A surface crowded with carboxylates, with aromatic and aliphatic side chains scattered between them, poses an awkward problem: a binder has to cover the nonpolar patches without stranding polar groups away from water. The site here is such a surface, on a DUF4303 domain-containing protein from Myroides, and the binder is a helical minibinder of 77 residues. All structures and outcomes below come from computational prediction and assessment of the interface, not from measurement.

Target sequence: MNWNDFQNKYQFEEVVYTLTKQSIEIVSKSAIKEERFCSFAFNCSAYNGYVLLSLDTDELNRARKFYPPDWTYEVVDDYIEELRELWGREYEPIEDEYFSIVENLDDQVLFENFTNGFLTSLRKVMARLERDKVLSTYLKTTTDVWTLVTEIDADEEEEERLLEVERQNI

Starting binder: MTKLEKLEMLLQILKNAAIDNDRTYQRLVLRIKENPPGSEVAKALESLHEGHAVVADILFNAKKIVFKAIEEEEAKQ

Here is the predicted structure of the unmutated complex.
Amino acid sequence: MNWNDFQNKYQFEEVVYTLTKQSIEIVSKSAIKEERFCSFAFNCSAYNGYVLLSLDTDELNRARKFYPPDWTYEVVDDYIEELRELWGREYEPIEDEYFSIVENLDDQVLFENFTNGFLTSLRKVMARLERDKVLSTYLKTTTDVWTLVTEIDADEEEEERLLEVERQNI
Amino acid sequence: MTKLEKLEMLLQILKNAAIDNDRTYQRLVLRIKENPPGSEVAKALESLHEGHAVVADILFNAKKIVFKAIEEEEAKQ
């Protein structure tokens, strides 16, 4: 199964978009609803297939801009149990199928194409969330919310460039 | 508790461990950049960072084994 087949079978981009929008709505009704958010990220692993939502409130600390582990809400699910339950129910079956495929890809070219497809789809979802103003519709945000799709060992400039490509195509 | 239930618990433990290890790994990247290249602190952090890469590979392979064991157990339905 290639990435186009996976995306078509599981509707990966629509599932992630819908779950993220629902997650933002849940945040807007949570104990952290009065926070003013400056950054939002998918912190993910194309090796493992997980997707974590990260939010930051420290608009003046530009040094941590590419490092969600230092953000105020490194993994929002840790702060809001309803999000953990939502993603566990709705995303975990897709994550498990993703991992089943990745762990059986012995060909390096096929592996890279599949994992790059995952990351590209997440960038498309982030670009769509930005266009639809999902964060600013439901949350208190700064004027220019920083958005990011990142994983470990990622090149910061390349991550930023690849997200910008998808912004231009949306 | 059934064998399948124990395996599913173990898979969840391994998933959480993989996420925790990746978060530490990513944090170490920032700490390395905060120090002069080639400094003793940067070298120590780079060594820890390499250790977390080894752990990530171990966790991936452990998840693979457990995931296959779950598939086999489910097939016995």

Each trial edits the best design so far, the incumbent, and is compared with it.

Trial 1 is K63M, in binder helix 2, where the lysine hydrogen-bonds to target N48 and rests against target F99. Predicted affinity decreases sharply, and the variant cannot be placed reliably on the target. Methionine has a long nonpolar chain but no amine, so the missing hydrogen bond is a likely cause.

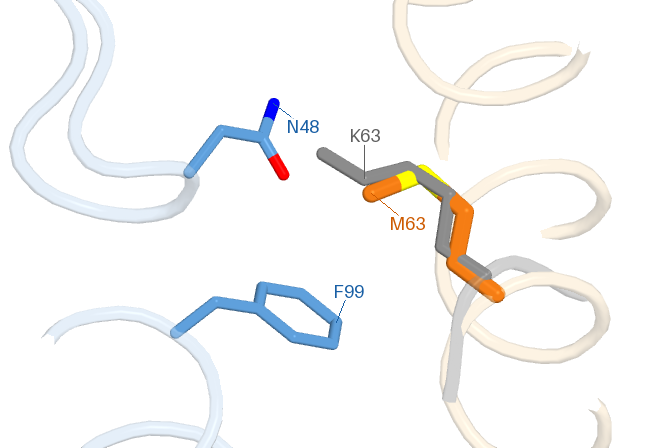
K63M beside target N48 and F99, with the old side chain in gray, the new one in orange and target residues in blue. In every panel, a dashed line is a polar contact in that particular model; the discussion ignores those that don't recur across predictions.

Trial 2 makes D22V in helix 1. This aspartate hydrogen-bonds to target Y50 and lies against both Y50 and I152. The result is a large predicted loss, with no dependable binding geometry. Valine cannot accept a hydrogen bond from the tyrosine hydroxyl, which probably matters here.

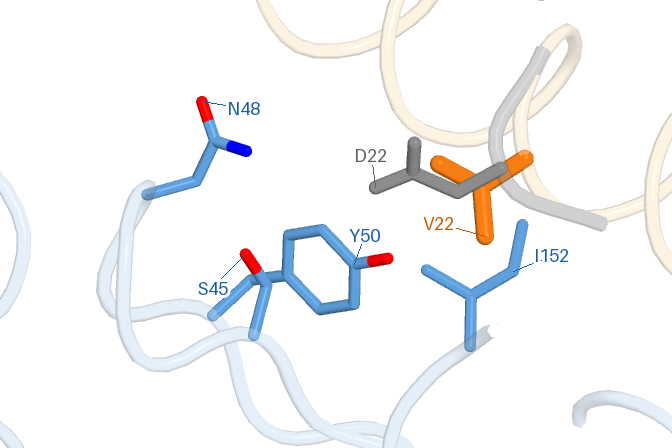
D22V with target S45, N48, Y50 and I152.

Trial 3, Q26E, changes a helix 1 glutamine that hydrogen-bonds to target N43 and touches target P69. Computed binding goes down steeply, and the binder's position becomes uncertain. Glutamate has nearly the same shape, so I suspect the loss of the amide donor, the added negative charge on an acidic surface, or both.

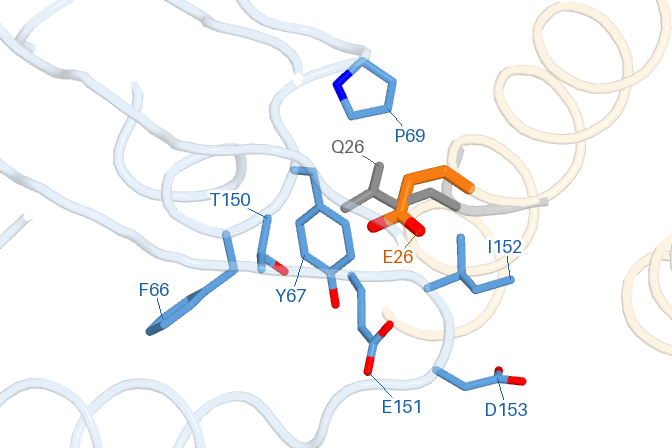
Q26E laid onto the earlier design's pose, with target residues including Y67, P69, E151, I152 and D153.

Trial 4 tries I19K, at a helix 1 position in contact with target Y50 and L52. Predicted affinity is about the same, so the starting design remains the incumbent. The lysine keeps Y50 and loses L52, its methylene chain perhaps standing in for part of the isoleucine.

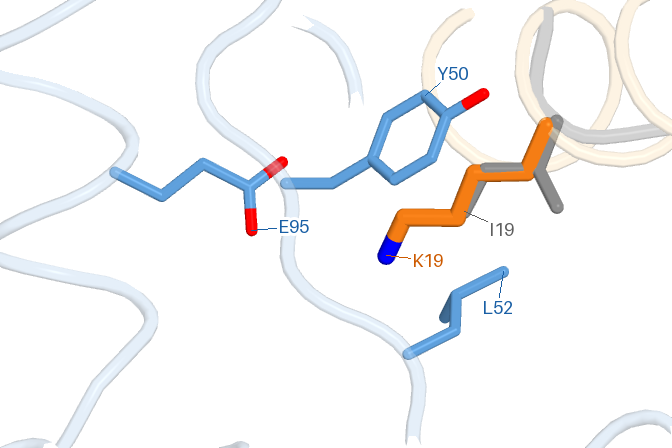
I19K with target Y50, L52 and E95.

Trial 5 is L11K, replacing a helix 1 leucine that has no consistent contact with the target. This variant is predicted to bind more tightly and becomes the incumbent. K11 forms a salt bridge with target D96, while binder F67 shifts from target S100 to F99. The likely benefit is that an idle position now supplies a complementary charge.

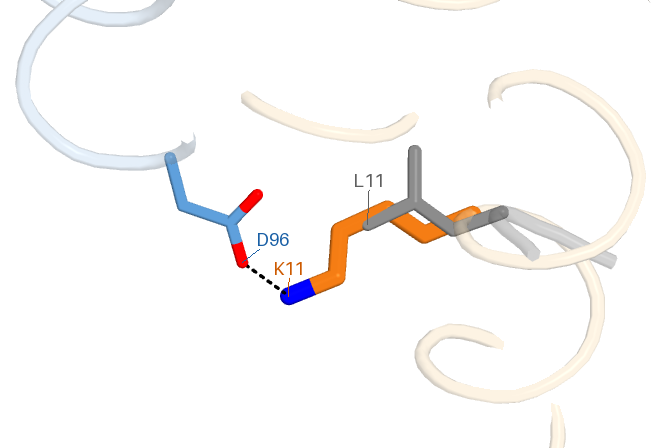
L11K with target D96.

Trial 6 applies D22V with K11 in place, the aspartate still bonding to target Y50 and touching I152. Predicted affinity again decreases greatly. Valine retains I152 but loses all contact with Y50, and a new salt bridge from binder K15 to target E95 does not compensate. That strengthens the case for the hydrogen bond to Y50.

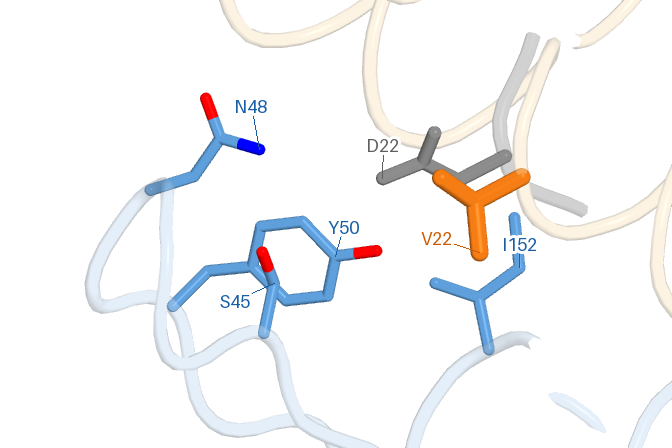
D22V in the K11 background, with target S45, N48, Y50 and I152.

Trial 7, K63E, reverses the charge of the lysine that meets target N48 and F99. Computed binding goes down. Glutamate still touches F99 but makes no hydrogen bond to N48, the probable cost, even though binder K15 picks up target E95.

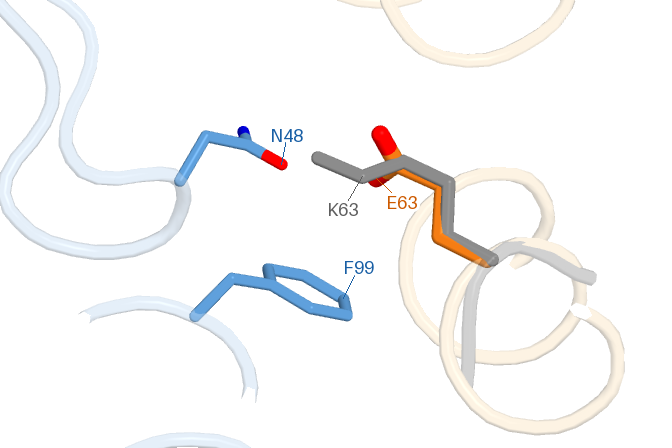
K63E with target N48 and F99.

Trial 8 makes Q12N, shortening a helix 1 side chain that only grazes target E92. Predicted binding is essentially unchanged, and the edit is dropped. Asparagine is just as marginal a neighbour of E92, which may explain the indifference. Elsewhere, binder Q26 adds a contact with target I152.

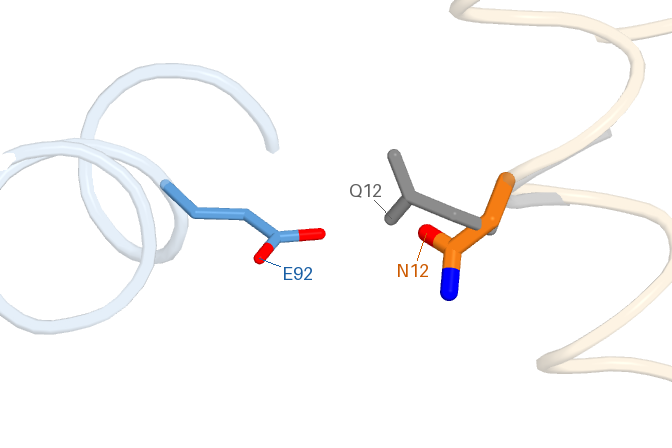
Q12N with target E92.

Trial 9 is F60I in helix 2, where the ring lies against target Y47, F99 and E103. There is no clear predicted gain or loss, so F60 stays. Isoleucine reaches only Y47, and binder Q26 again gains target I152. The ring's other contacts may contribute little.

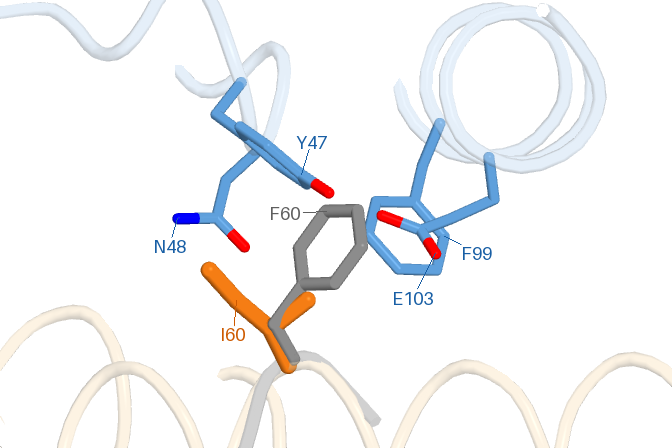
F60I with target Y47, N48, F99 and E103.

Trial 10 tries R27F in helix 1. The incumbent's arginine leans on target P69, hydrogen-bonds to its backbone and forms a salt bridge with target E74. Computed binding holds about level, and R27 is retained. Phenylalanine keeps only the packing against P69, suggesting that the polar contacts add little net benefit or that a ring against proline offsets their loss.

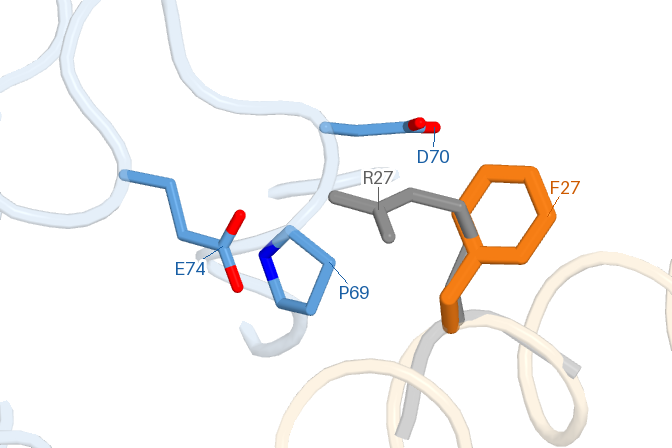
R27F with target P69, D70 and E74.

Trial 11, K11Y, replaces the lysine paired with target D96. The variant is predicted to bind far more weakly. Tyrosine hydrogen-bonds to target E92 instead, and the binder sits differently on the target. Losing the salt bridge is probably only part of the reason, since the original leucine lacked it too; the bulky ring may favor a poorer arrangement.

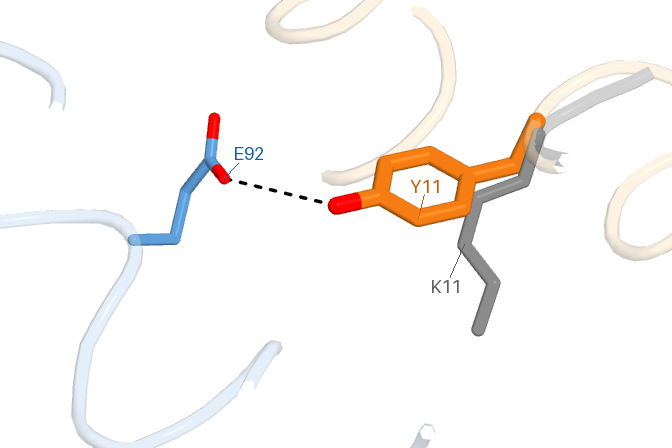
K11Y with target E92, the old binder laid onto the new pose.

Trial 12 makes K63L, at the lysine that bonds to target N48 and lies along F99. A large predicted loss follows. Leucine keeps only F99, despite new contacts elsewhere from binder K15, H49 and K64 to target E95, D153 and F99, respectively. Methionine, glutamate and leucine all lack a side-chain donor for N48, a plausible common cause. The contacts do not explain why glutamate costs less.

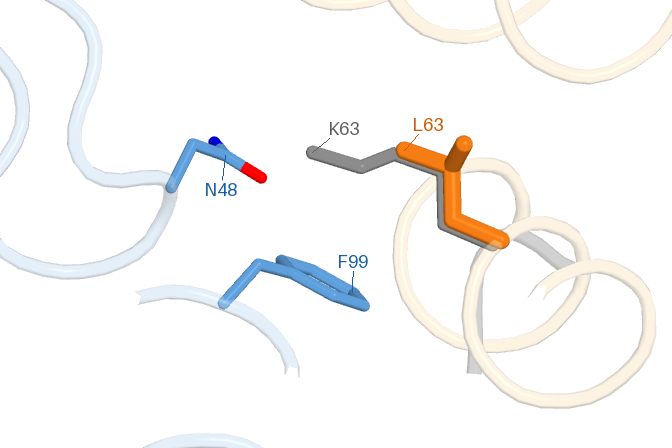
K63L with target N48 and F99.

Trial 13 is Y25M in helix 1, where tyrosine touches target I152 and D153 and hydrogen-bonds to the latter. Predicted affinity increases, and M25 joins K11 in the incumbent. Methionine keeps I152, binder Q26 also reaches it, and binder H49 now hydrogen-bonds to D153. A slimmer, flexible side chain may let its neighbours settle closer to the target.

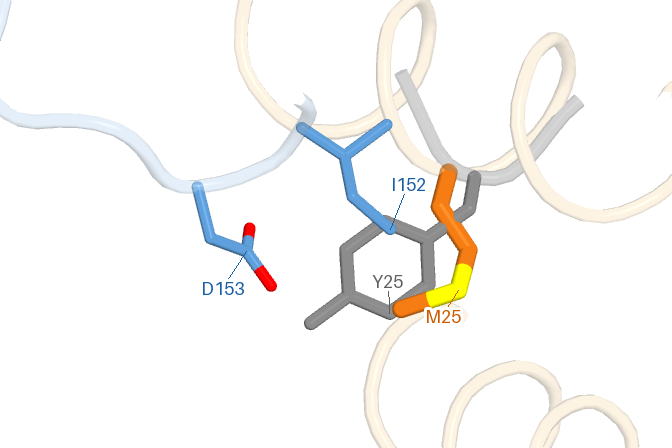
Y25M with target I152 and D153.

Trial 14, R23L, replaces a helix 1 arginine that forms salt bridges with target E74 and D78 and lies against E74 and V75. Computed binding goes up, and the edit is carried forward. Leucine sits against target P69, and binder L30 gains target R64. Binder R27 loses its salt bridge to E74, but binder E34 is no longer close to the like-charged target D70. Nonpolar packing and reduced repulsion may together outweigh the lost ion pairs, which are often worth little when exposed to water.

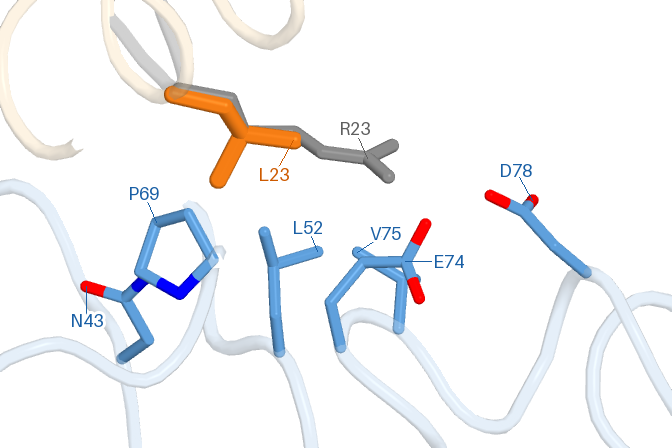
R23L with target N43, L52, P69, E74, V75 and D78.

Trial 15 makes L23F, enlarging the leucine that touches target P69. Predicted affinity hardly moves, so the incumbent keeps L23. The ring contacts target L52, E74 and V75 as well as P69. There is evidently room for it in the model, but the contacts do not explain why the broader packing brings no gain.

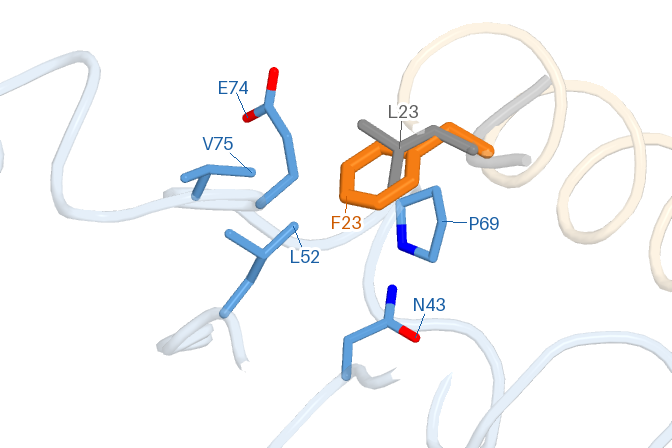
L23F with target N43, L52, P69, E74 and V75.

The best design overall carries L11K, R23L and Y25M. It is predicted to bind far more tightly than the start, and its interface is modelled with confidence.

Final binder: MTKLEKLEMLKQILKNAAIDNDLTMQRLVLRIKENPPGSEVAKALESLHEGHAVVADILFNAKKIVFKAIEEEEAKQ

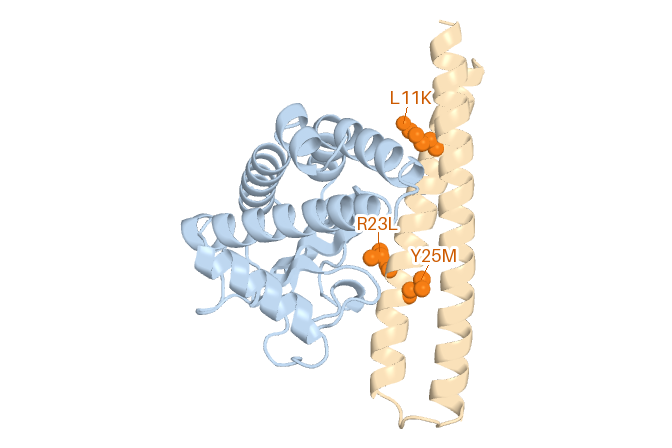
The final complex, with the target in pale blue, the binder in pale orange and the side chains that differ from the start as orange spheres.

For this target, the predictions favor keeping three hydrogen-bonding side chains on the binder: aspartate at 22 for target Y50, a neutral amide at 26 for target N43, and lysine at 63 for target N48 and the nearby F99. They also favor a positive charge at binder position 11 facing target D96, a nonpolar residue at 23 against target P69, and methionine over tyrosine at 25 against target I152. Binder positions 12, 19, 27 and 60 look more forgiving, though each saw only one substitution.

The predictions argue against trading the polar ends of binder D22 or K63 for nonpolar groups, placing an acid at 26 or 63, or putting tyrosine at 11. Nor do they favor positive charge everywhere on this acidic surface: lysine helps at 11, makes little difference at 19, and at 23 leucine is preferred to an arginine that has salt bridges available.